# Mutating a nanobody against a NarL/FixJ family response regulator

The target is a DNA-binding NarL/FixJ family response regulator from an unclassified Sphingobacterium, possibly just one domain of it.

Target sequence: MKSSIFIDGQIGIRIVDDSAIYRRLLSLLIEKDDRFLLLGVFNSGYDLISNMKDTCFSPSVCLLDILMPKYNGVETSRLLQINYPNIISYGLSTLHDGLMVQQMYQNGVKQVFQKGNYQLAYFLDVIYDDCSKIMD

Starting nanobody, numbered sequentially rather than by an antibody scheme: EVQLVESGGGLVQAGGSLRLSCAASGFTGRIASAYWYRQAPGKEREWVAAIILKGRTEYADSVKGRFTISRDNSKNTVYLQMNSLKPEDTAVYYCNVQILTDDYIMKSYWGQGTQVTVSS

Computed backbone of the complex, before any changes:
């Protein structure tokens, strides 16, 4: 695999969120955005990690919901930091969970976005800008 | 229940061609991505080719230029066209399909494998 975060000019991204509404909204936004390539959509951190064993294009981006029933965002970010250090992770929060947000940052999450305060397209602009600064 | 049926394997002479098929059924949603892997006797399973969302394809260096992955969503089928086959391509070939459900959850399914044997 190439060390660049870009796959033929696109950033690979995976979504993990236990809300079907958010999974759909984010997936549709990513599919319509030529800067990104949707690599996976999951409702739990456990399923993300299991799937990555078979399908991982590294490096890539993971967008992680914090509150999930299996491997919450904190636990998932810890496992990604240990096992997949070339993955750049971002968090999603419906609330300001100060401790969990701090723990996400301790696990190397780049930024935590608050759901409901921003248009979802804003998250993609931030991610793209960050990845563009990492350039080869 | 999701079922994958692989076909198209067999015995072929070096320099020949085979087309593998992987037909998926028993699901709602769509095939989002698919992968071909192979495993030769006594070796670890290795990735061969991928077709991911929007139809982007990727290949292992050992098959680049000789193999082509494709899909037909109207038939829920993934293909691997293998040209200029070499004895070192001899292996059991496995398909893996990633199905995106109507609830936007991507689920992974494996086929049972199909034998490809390339004679010198």
């Amino acid at each position: 695999m190439k060390s660049s975060i870009f796959i033929d000019g696109q950033i690979g991204i995976r979504i993990v969120d236990d809300s079907a509404i958010y999974r759909r909204l984010l997936s549709l936004l990513i599919e319509k955005d030529d800067r990104f390539l949707l690599l996976g959509v999951f409702n739990s951190g456990y399923d993300l990690i299991s799937n990555m064993k078979d399908t991982c294009f590294s490096p890539s981006v993971c967008l992680l919901d914090i509150l999930m029933p299996k491997y919450n965002g904190v636990e998932t970010s810890r496992l990604l930091q240990i096992n997949y250090p070339n993955i750049i992770s971002y968090g999603l929060s419906t609330l300001h969970d100060g401790l969990m947000v701090q723990q996400m940052y301790q696990n190397g999450v780049k930024q935590v976005f608050q759901k409901g305060n921003y248009q979802l397209a804003y998250f993609l602009d931030v991610i793209y800008d960050d990845c563009s600064k990492i350039m080869d | 229940e999701v079922q994958l049926v692989e076909s198209g394997g067999g015995l072929v002479q070096a320099g020949g061609s085979l087309r593998l098929s992987c037909a998926a059924s028993g699901f709602t949603g769509r095939i989002a991505s698919a992968y071909w892997y192979r495993q030769a006797p006594g070796k670890e399973r290795e990735w061969v080719a991928a077709i991911i969302l929007k139809g982007r394809t990727e290949y292992a260096d050992s098959v680049k230029g000789r193999f082509t992955i494709s899909r037909d969503n109207s038939k829920n089928t993934v293909y691997l066209q293998m040209n200029s086959l070499k004895p070192e391509d001899t292996a059991v070939y496995y398909c893996n399909v990633q199905i995106l459900t109507d609830d936007y959850i991507m689920k992974s399914y494996w086929g049972q494998g199909t034998q490809v044997t390339v004679s010198s």

All structures and mutation effects here are inferred from computer predictions, not measured.

## Round 1: Y35L, L53R, S108A

With Y35L, L53R and S108A, predicted binding is reduced relative to the starting design, which remains the baseline. In CDR2, R53 keeps the old leucine's contact with target L38 and adds a salt bridge to target E31, but binder K54 stops packing against that glutamate. In CDR1, Y35 rests on target T55 and F57, whereas leucine reaches only F57. CDR3 position 108 only grazes the target either way. The lost packing may outweigh the new charge pair.

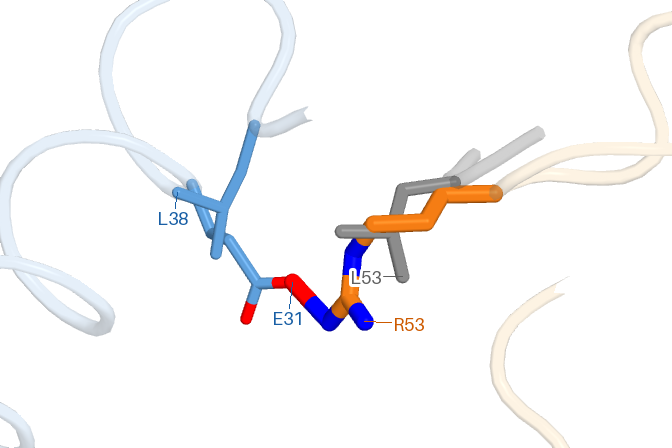
L53R beside target E31 and L38, with the old side chain in gray, the new one in orange and target residues in blue. In every panel, a dashed line is a polar contact in that particular model; a bond that most other predictions lack is treated as absent in the text.

## Round 2: Y35D, I52V, L53M, L100F

Predicted binding is reduced by Y35D, I52V, L53M and L100F. The larger F100 in CDR3 extends from target V41 to S27 and L38, but the nanobody shifts and contacts disappear elsewhere. D35 has no steady partner, V52 loses target F57, and M53 lies against target E31 instead of L38. A short, charged aspartate is probably a poor substitute for a ring next to the target's F57.

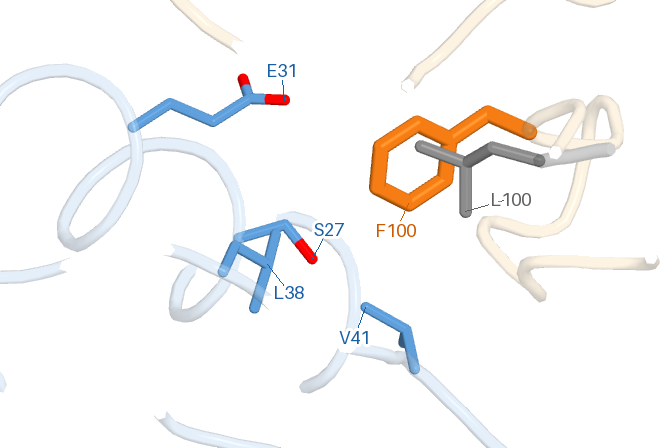
L100F with target S27, E31, L38 and V41.

## Round 3: A50T, L100H, Y104G, I105R

Combining A50T, L100H, Y104G and I105R greatly reduces predicted binding. The complex cannot be modelled reliably, so only the old contacts offer clues. A50 in CDR2 has no steady partner. In CDR3, L100 touches target V41, Y104 covers target R23, R24 and S27, and I105 meets target R23 and N43. Removing the ring while placing a positive charge near the target's arginines plausibly undermines this loop's grip.

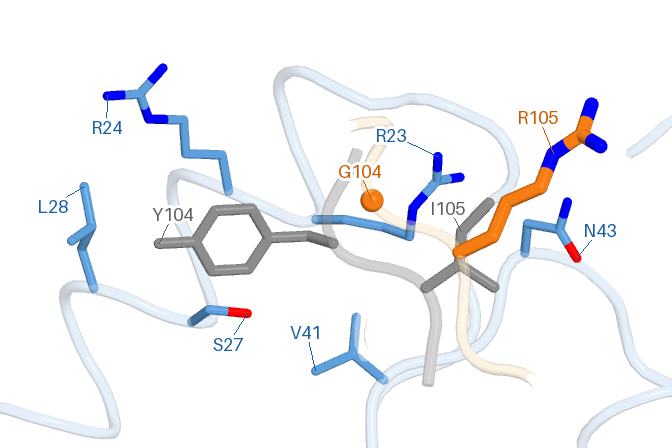
Y104G and I105R near target R23, R24, S27 and N43.

## Round 4: R30G, I52T, R56K, I105V

R30G, I52T, R56K and I105V leave predicted binding sharply reduced, with no dependable placement of the nanobody. Glycine cannot make the salt bridge from CDR1 residue R30 to target E31, and threonine puts a polar group where I52 meets the hydrophobic target residues L37 and F57. R56K and I105V are chemically milder, though this round cannot separate the four effects.

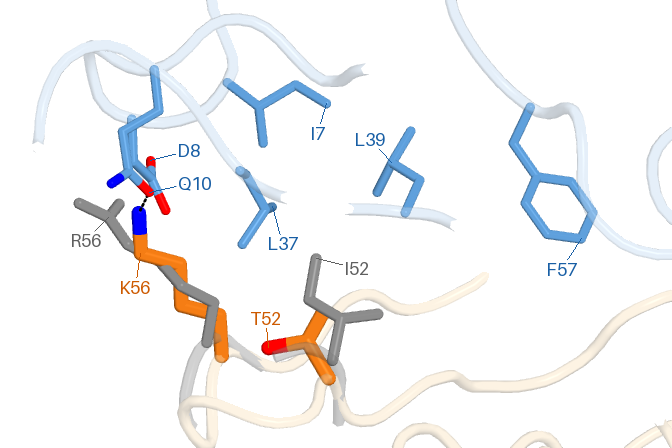
R56K and I52T near target D8, Q10, L37 and F57.

## Round 5: S33L, R56K

S33L and R56K improve predicted binding, and both enter the baseline. In CDR1, S33 has no steady contact, but leucine reaches target L39, likely burying hydrophobic surface. In CDR2, K56 gives up the arginine's salt bridge to target D8. It keeps hydrogen bonds to target Q10 and the D8 backbone, adds one to the I7 backbone, and packs against I7, D8 and L37. Either mutation could drive the gain, and R56K now looks less likely to explain round 4.

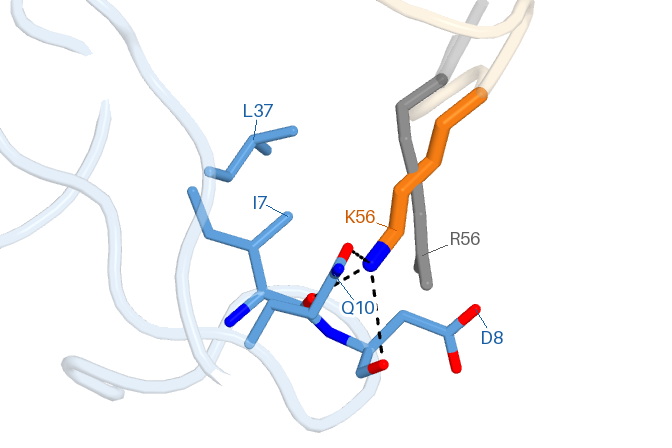
R56K with target I7, D8, Q10 and L37.

## Round 6: A32L, Q98N

Against the new baseline, A32L with Q98N strongly reduces predicted binding. Q98 in CDR3 hydrogen-bonds to target N51 and leans on T55. Asparagine, one carbon shorter, only brushes N51, suggesting that reach matters here. In CDR1, L32 gains contact with target L38, while binder L53 loses both that residue and target E31. The two binder leucines may be competing for space.

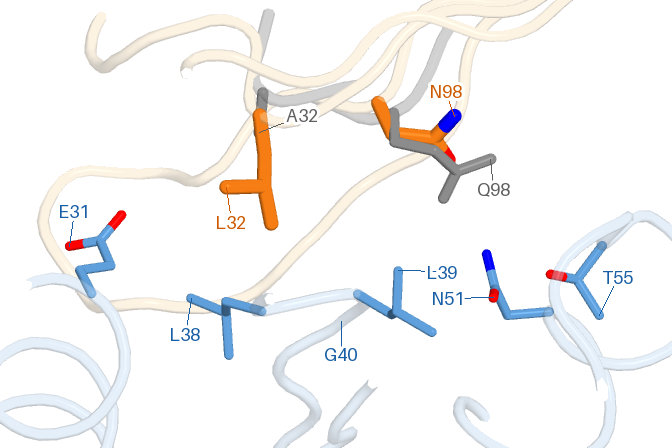
Q98N and A32L near target L38, N51 and T55.

## Round 7: R30P, D103E

Predicted binding is greatly reduced with R30P and D103E. Proline removes the salt bridge to target E31 and may also constrain CDR1, while binder L53 loses contact with target L38. In CDR3, position 103 bonds to target R23 through its own backbone, and glutamate preserves that bond. R30P is therefore the likelier cause, although it is not tested alone.

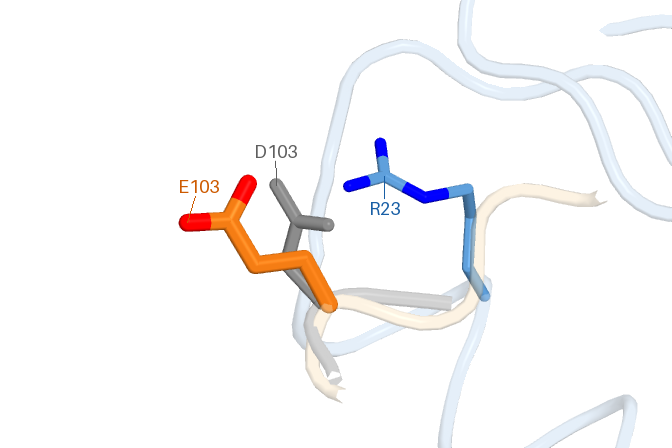
D103E beside target R23.

## Round 8: L33G, I52V

The pair L33G and I52V reduces predicted binding. Glycine erases the contact between binder L33 and target L39. V52 touches L39 as well as target L37, but apparently does not compensate. Binder L53 also loses its contact with target E31, and binder S108 its hydrogen bond to target D54. The result fits a useful role for leucine at position 33.

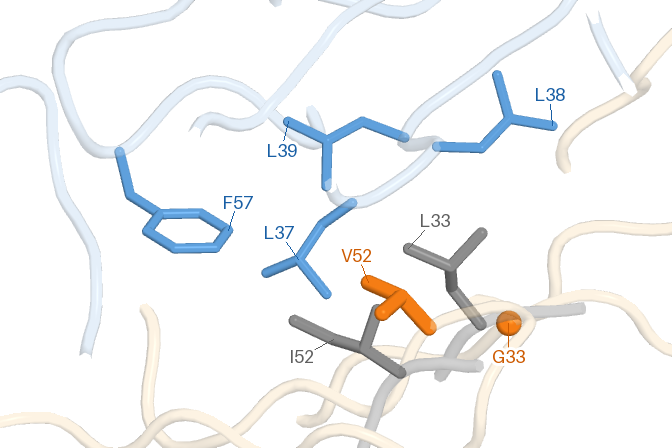
I52V and L33G with target L37, L38, L39 and F57.

## Round 9: R30T, K56L, Y59K, N96I

A large reduction in predicted binding follows R30T, K56L, Y59K and N96I, and no trustworthy complex emerges. Threonine lacks the charge to pair with target E31, and a leucine side chain cannot replace the hydrogen bonds from K56 to target I7, D8 and Q10. Binder Y59 in CDR2 and N96 in CDR3 only skim the target, though mutating them could affect the nanobody's own structure.

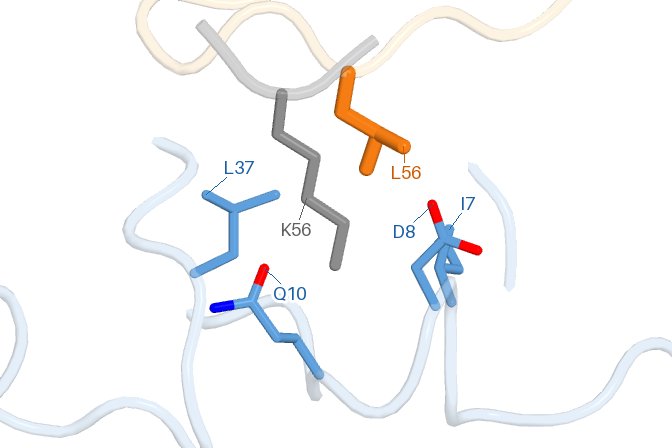
K56L with target I7, D8, Q10 and L37.

## Round 10: L53F, D103N, Y104H, S108D

Together, L53F, D103N, Y104H and S108D sharply reduce predicted binding. The new contacts are too uncertain to read, but charge suggests an explanation. S108 hydrogen-bonds to target D54, which an aspartate could repel, and D103N removes a negative charge near target R23. Histidine also offers the target helix a smaller ring than Y104 does, while F53 adds bulk beside target E31 and L38.

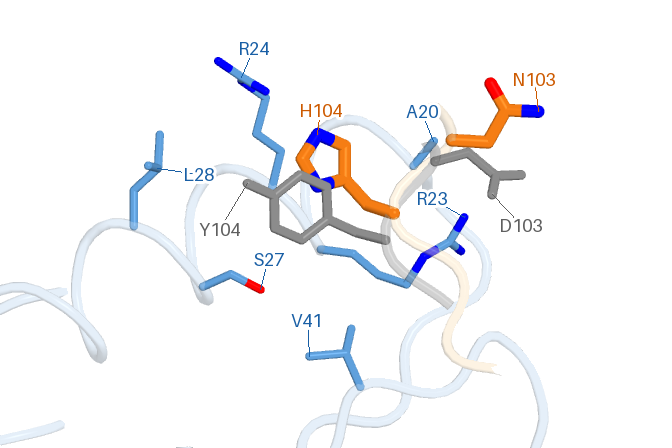
Y104H and D103N near target R23, R24 and S27.

## Round 11: I105P, S108Q

With I105P and S108Q, predicted binding is again greatly reduced, and the binding arrangement is unresolved. Binder I105 sits between Y104 and M106, whose backbones hydrogen-bond to target R23 and V41 respectively. Proline restricts backbone geometry and could disturb both bonds. Glutamine may also be too long to reproduce the bond from S108 to target D54.

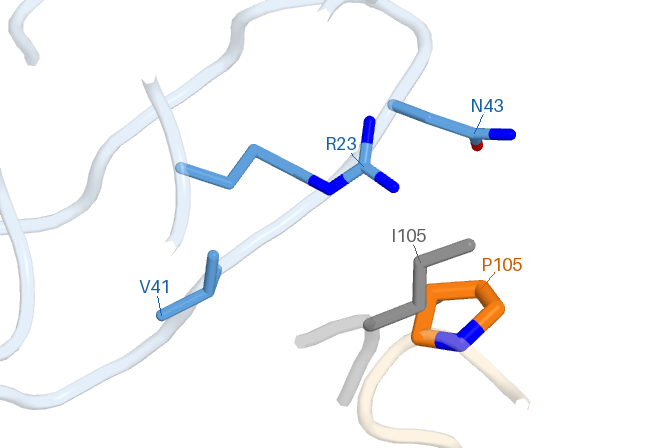
I105P, overlaid on the baseline's pose, with target R23, V41 and N43.

## Round 12: Y35L, Y104L

Replacing two tyrosines, Y35L and Y104L, strongly reduces predicted binding. The local changes look modest for such a drop: L35 still touches target T55 and F57, and L104 keeps target R23 and R24 but loses S27. Further away, binder L33 loses target L39, and binder L53 loses target E31 and L38. The rings may help seat the whole interface.

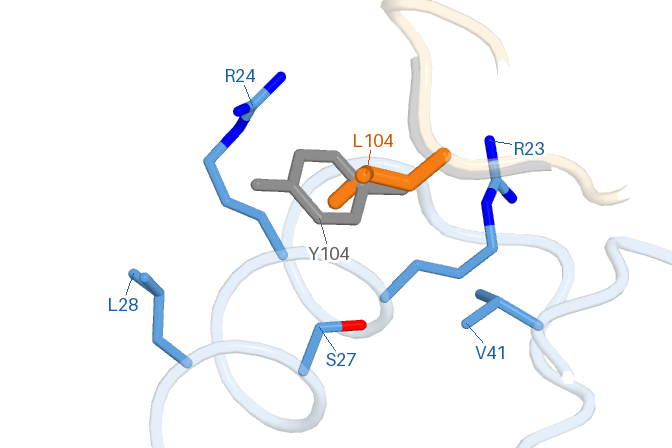
Y104L near target R23, R24 and S27.

## Round 13: A50S, K54H, D103S, S108G

Predicted binding is much reduced by A50S, K54H, D103S and S108G, with no reliable model of the complex. K54 in CDR2 forms a salt bridge with target D34 and bonds to the E31 backbone. Histidine, shorter and mostly neutral, is unlikely to do both. G108 lacks the hydroxyl that bonds to target D54, and S103 removes a charge near target R23. Binder A50 has only a glancing contact to lose.

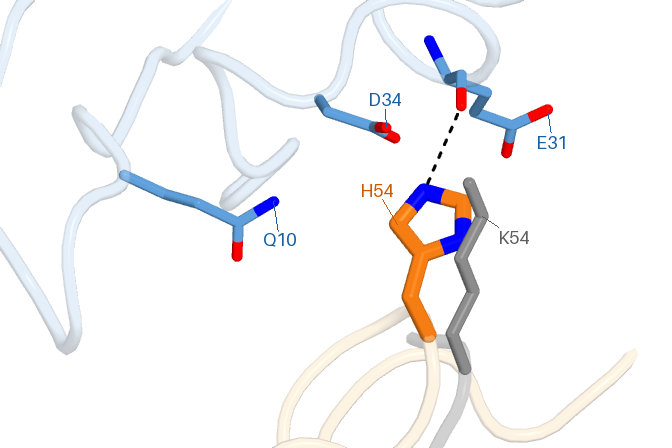
K54H with target Q10, E31 and D34.

## Round 14: I52L, L53S, I105V

Predicted binding is improved by I52L, L53S and I105V, which all join the baseline. L52 branches differently from isoleucine and trades target L37 for I7, L39 and F57, a hydrophobic group that suits it. S53 exchanges packing against target E31 and L38 for a hydrogen bond to the L38 backbone. V105 keeps target R23 and N43. The CDR2 changes seem the likeliest source of the gain, even though binder K56 loses its bonds to the target backbone.

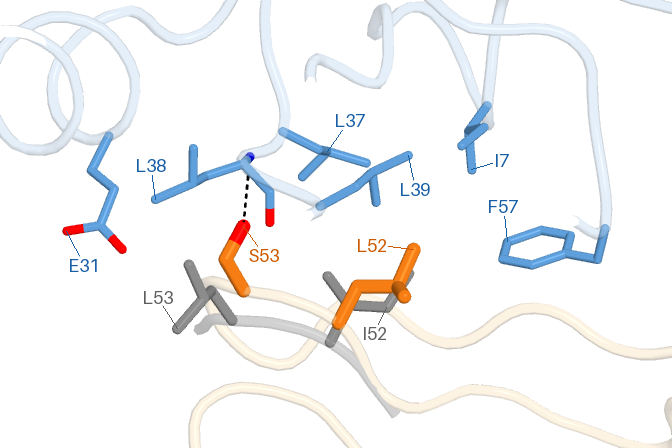
I52L and L53S near target I7, L38, L39 and F57.

## Round 15: A32L, A34G, G55D, T101D

A32L, A34G, G55D and T101D improve predicted binding, and all four are carried forward. Only L32 makes a steady contact, against target L38. It makes the same contact in round 6, but Q98 is now intact and position 53 is a small serine, either of which could explain the different outcome. G34, D55 and D101 may act through loop shape. Elsewhere, binder K54 gains packing on target L37 and binder M106 on target F42, while target F57 swaps binder A50, L52 and E58 for Y37.

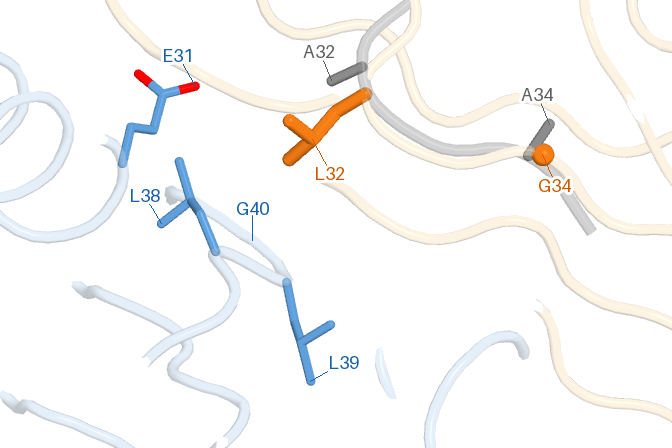
A32L and A34G with target E31, L38, L39 and G40.

## Round 16: L33T, V105Y

L33T and V105Y reduce predicted binding. Y105 keeps contact with target N43 and adds a hydrogen bond to D47, and framework residue R45 gains a salt bridge to target D54. However, the smaller T33 hardly reaches target L39, and hydrogen bonds disappear from binder K56 to target Q10 and from binder W110 to target D54. As in round 8, uncovering L39 may be costly.

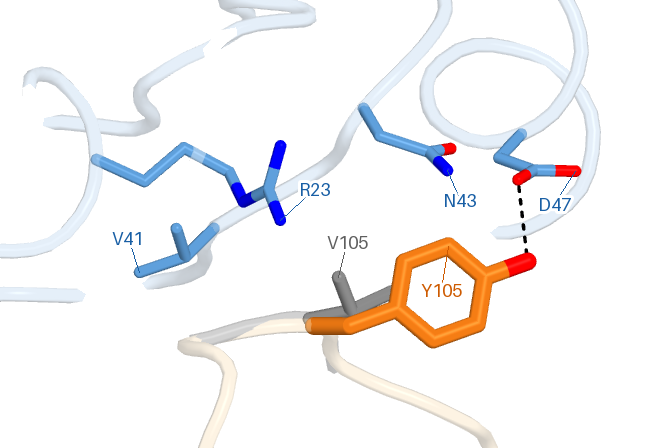
V105Y with target R23, V41, N43 and D47.

## Round 17: L32Y, L33N, Q98N, Y104F

With L32Y, L33N, Q98N and Y104F, predicted binding is reduced. F104 retains the tyrosine's contacts, suggesting that they depend on the ring more than the hydroxyl. Y32 keeps target L38 and adds a hydrogen bond to E31. The likelier liabilities are N33, which replaces packing on target L39 with a bond to its backbone, and N98, which again loses the hold on target N51 and T55.

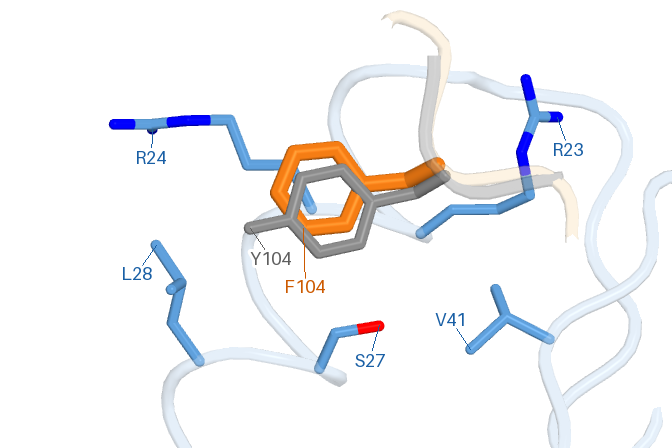
Y104F near target R23, R24 and S27.

## Round 18: Y35Q, L52E, K54Q

Y35Q, L52E and K54Q greatly reduce predicted binding, leaving the nanobody's position uncertain. Glutamate brings a charge to where L52 meets target I7 and L39, which is probably unfavorable. Q35 removes the ring that rests on target T55 and F57. Q54 lacks the charged amine that bonds to the target backbone at E31, D33 and F36.

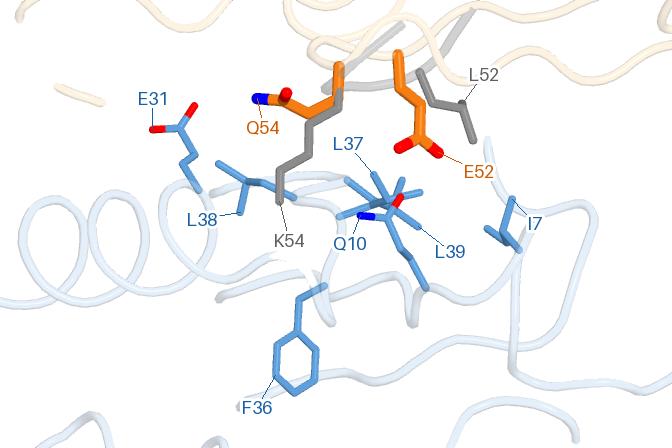
K54Q and L52E, overlaid on the baseline's pose, near target I7, E31, F36 and L39.

## The resulting design

The best design comes from round 15, and its predicted binding is greatly improved over the start. It carries A32L, S33L, A34G, I52L, L53S, G55D, R56K, T101D and I105V.

Final sequence: EVQLVESGGGLVQAGGSLRLSCAASGFTGRILLGYWYRQAPGKEREWVAAILSKDKTEYADSVKGRFTISRDNSKNTVYLQMNSLKPEDTAVYYCNVQILDDDYVMKSYWGQGTQVTVSS

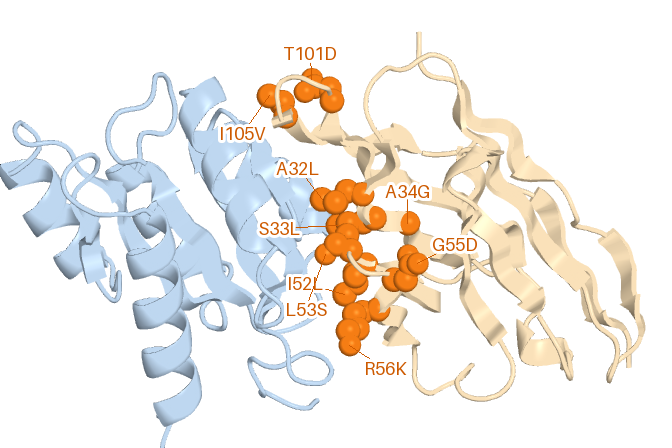
The final complex, with the target in pale blue, the binder in pale orange and side chains that differ from the start as orange spheres.

## What this target wants from a binder

Because every round combines mutations, preferences at single positions are inferences. The predictions favor hydrophobic cover for the target strand around L38 and L39, supplied by leucines at binder positions 32, 33 and 52. Beside them, a small serine at 53 bonds to the target backbone. Binder L100 and M106 continue along the strand, with M106 pairing backbone to backbone with target V41.

Around this core, the favored designs keep aromatic rings at binder 35, against target T55 and F57, and at binder 104, against target R23, R24 and S27. They also use long polar side chains: R30 for target E31, K54 for the backbone around target E31 to F36, K56 for target Q10, and Q98 for target N51. Framework residues Y37 and W110 hold target D54.

The predictions disfavor small or polar residues at binder 33, polar or charged ones at 52, loss of either ring, shortening of Q98, removal of the positive charge at 30, 54 or 56, and proline at 105. They also suggest that a new salt bridge or hydrogen bond often fails to make up for contacts lost elsewhere.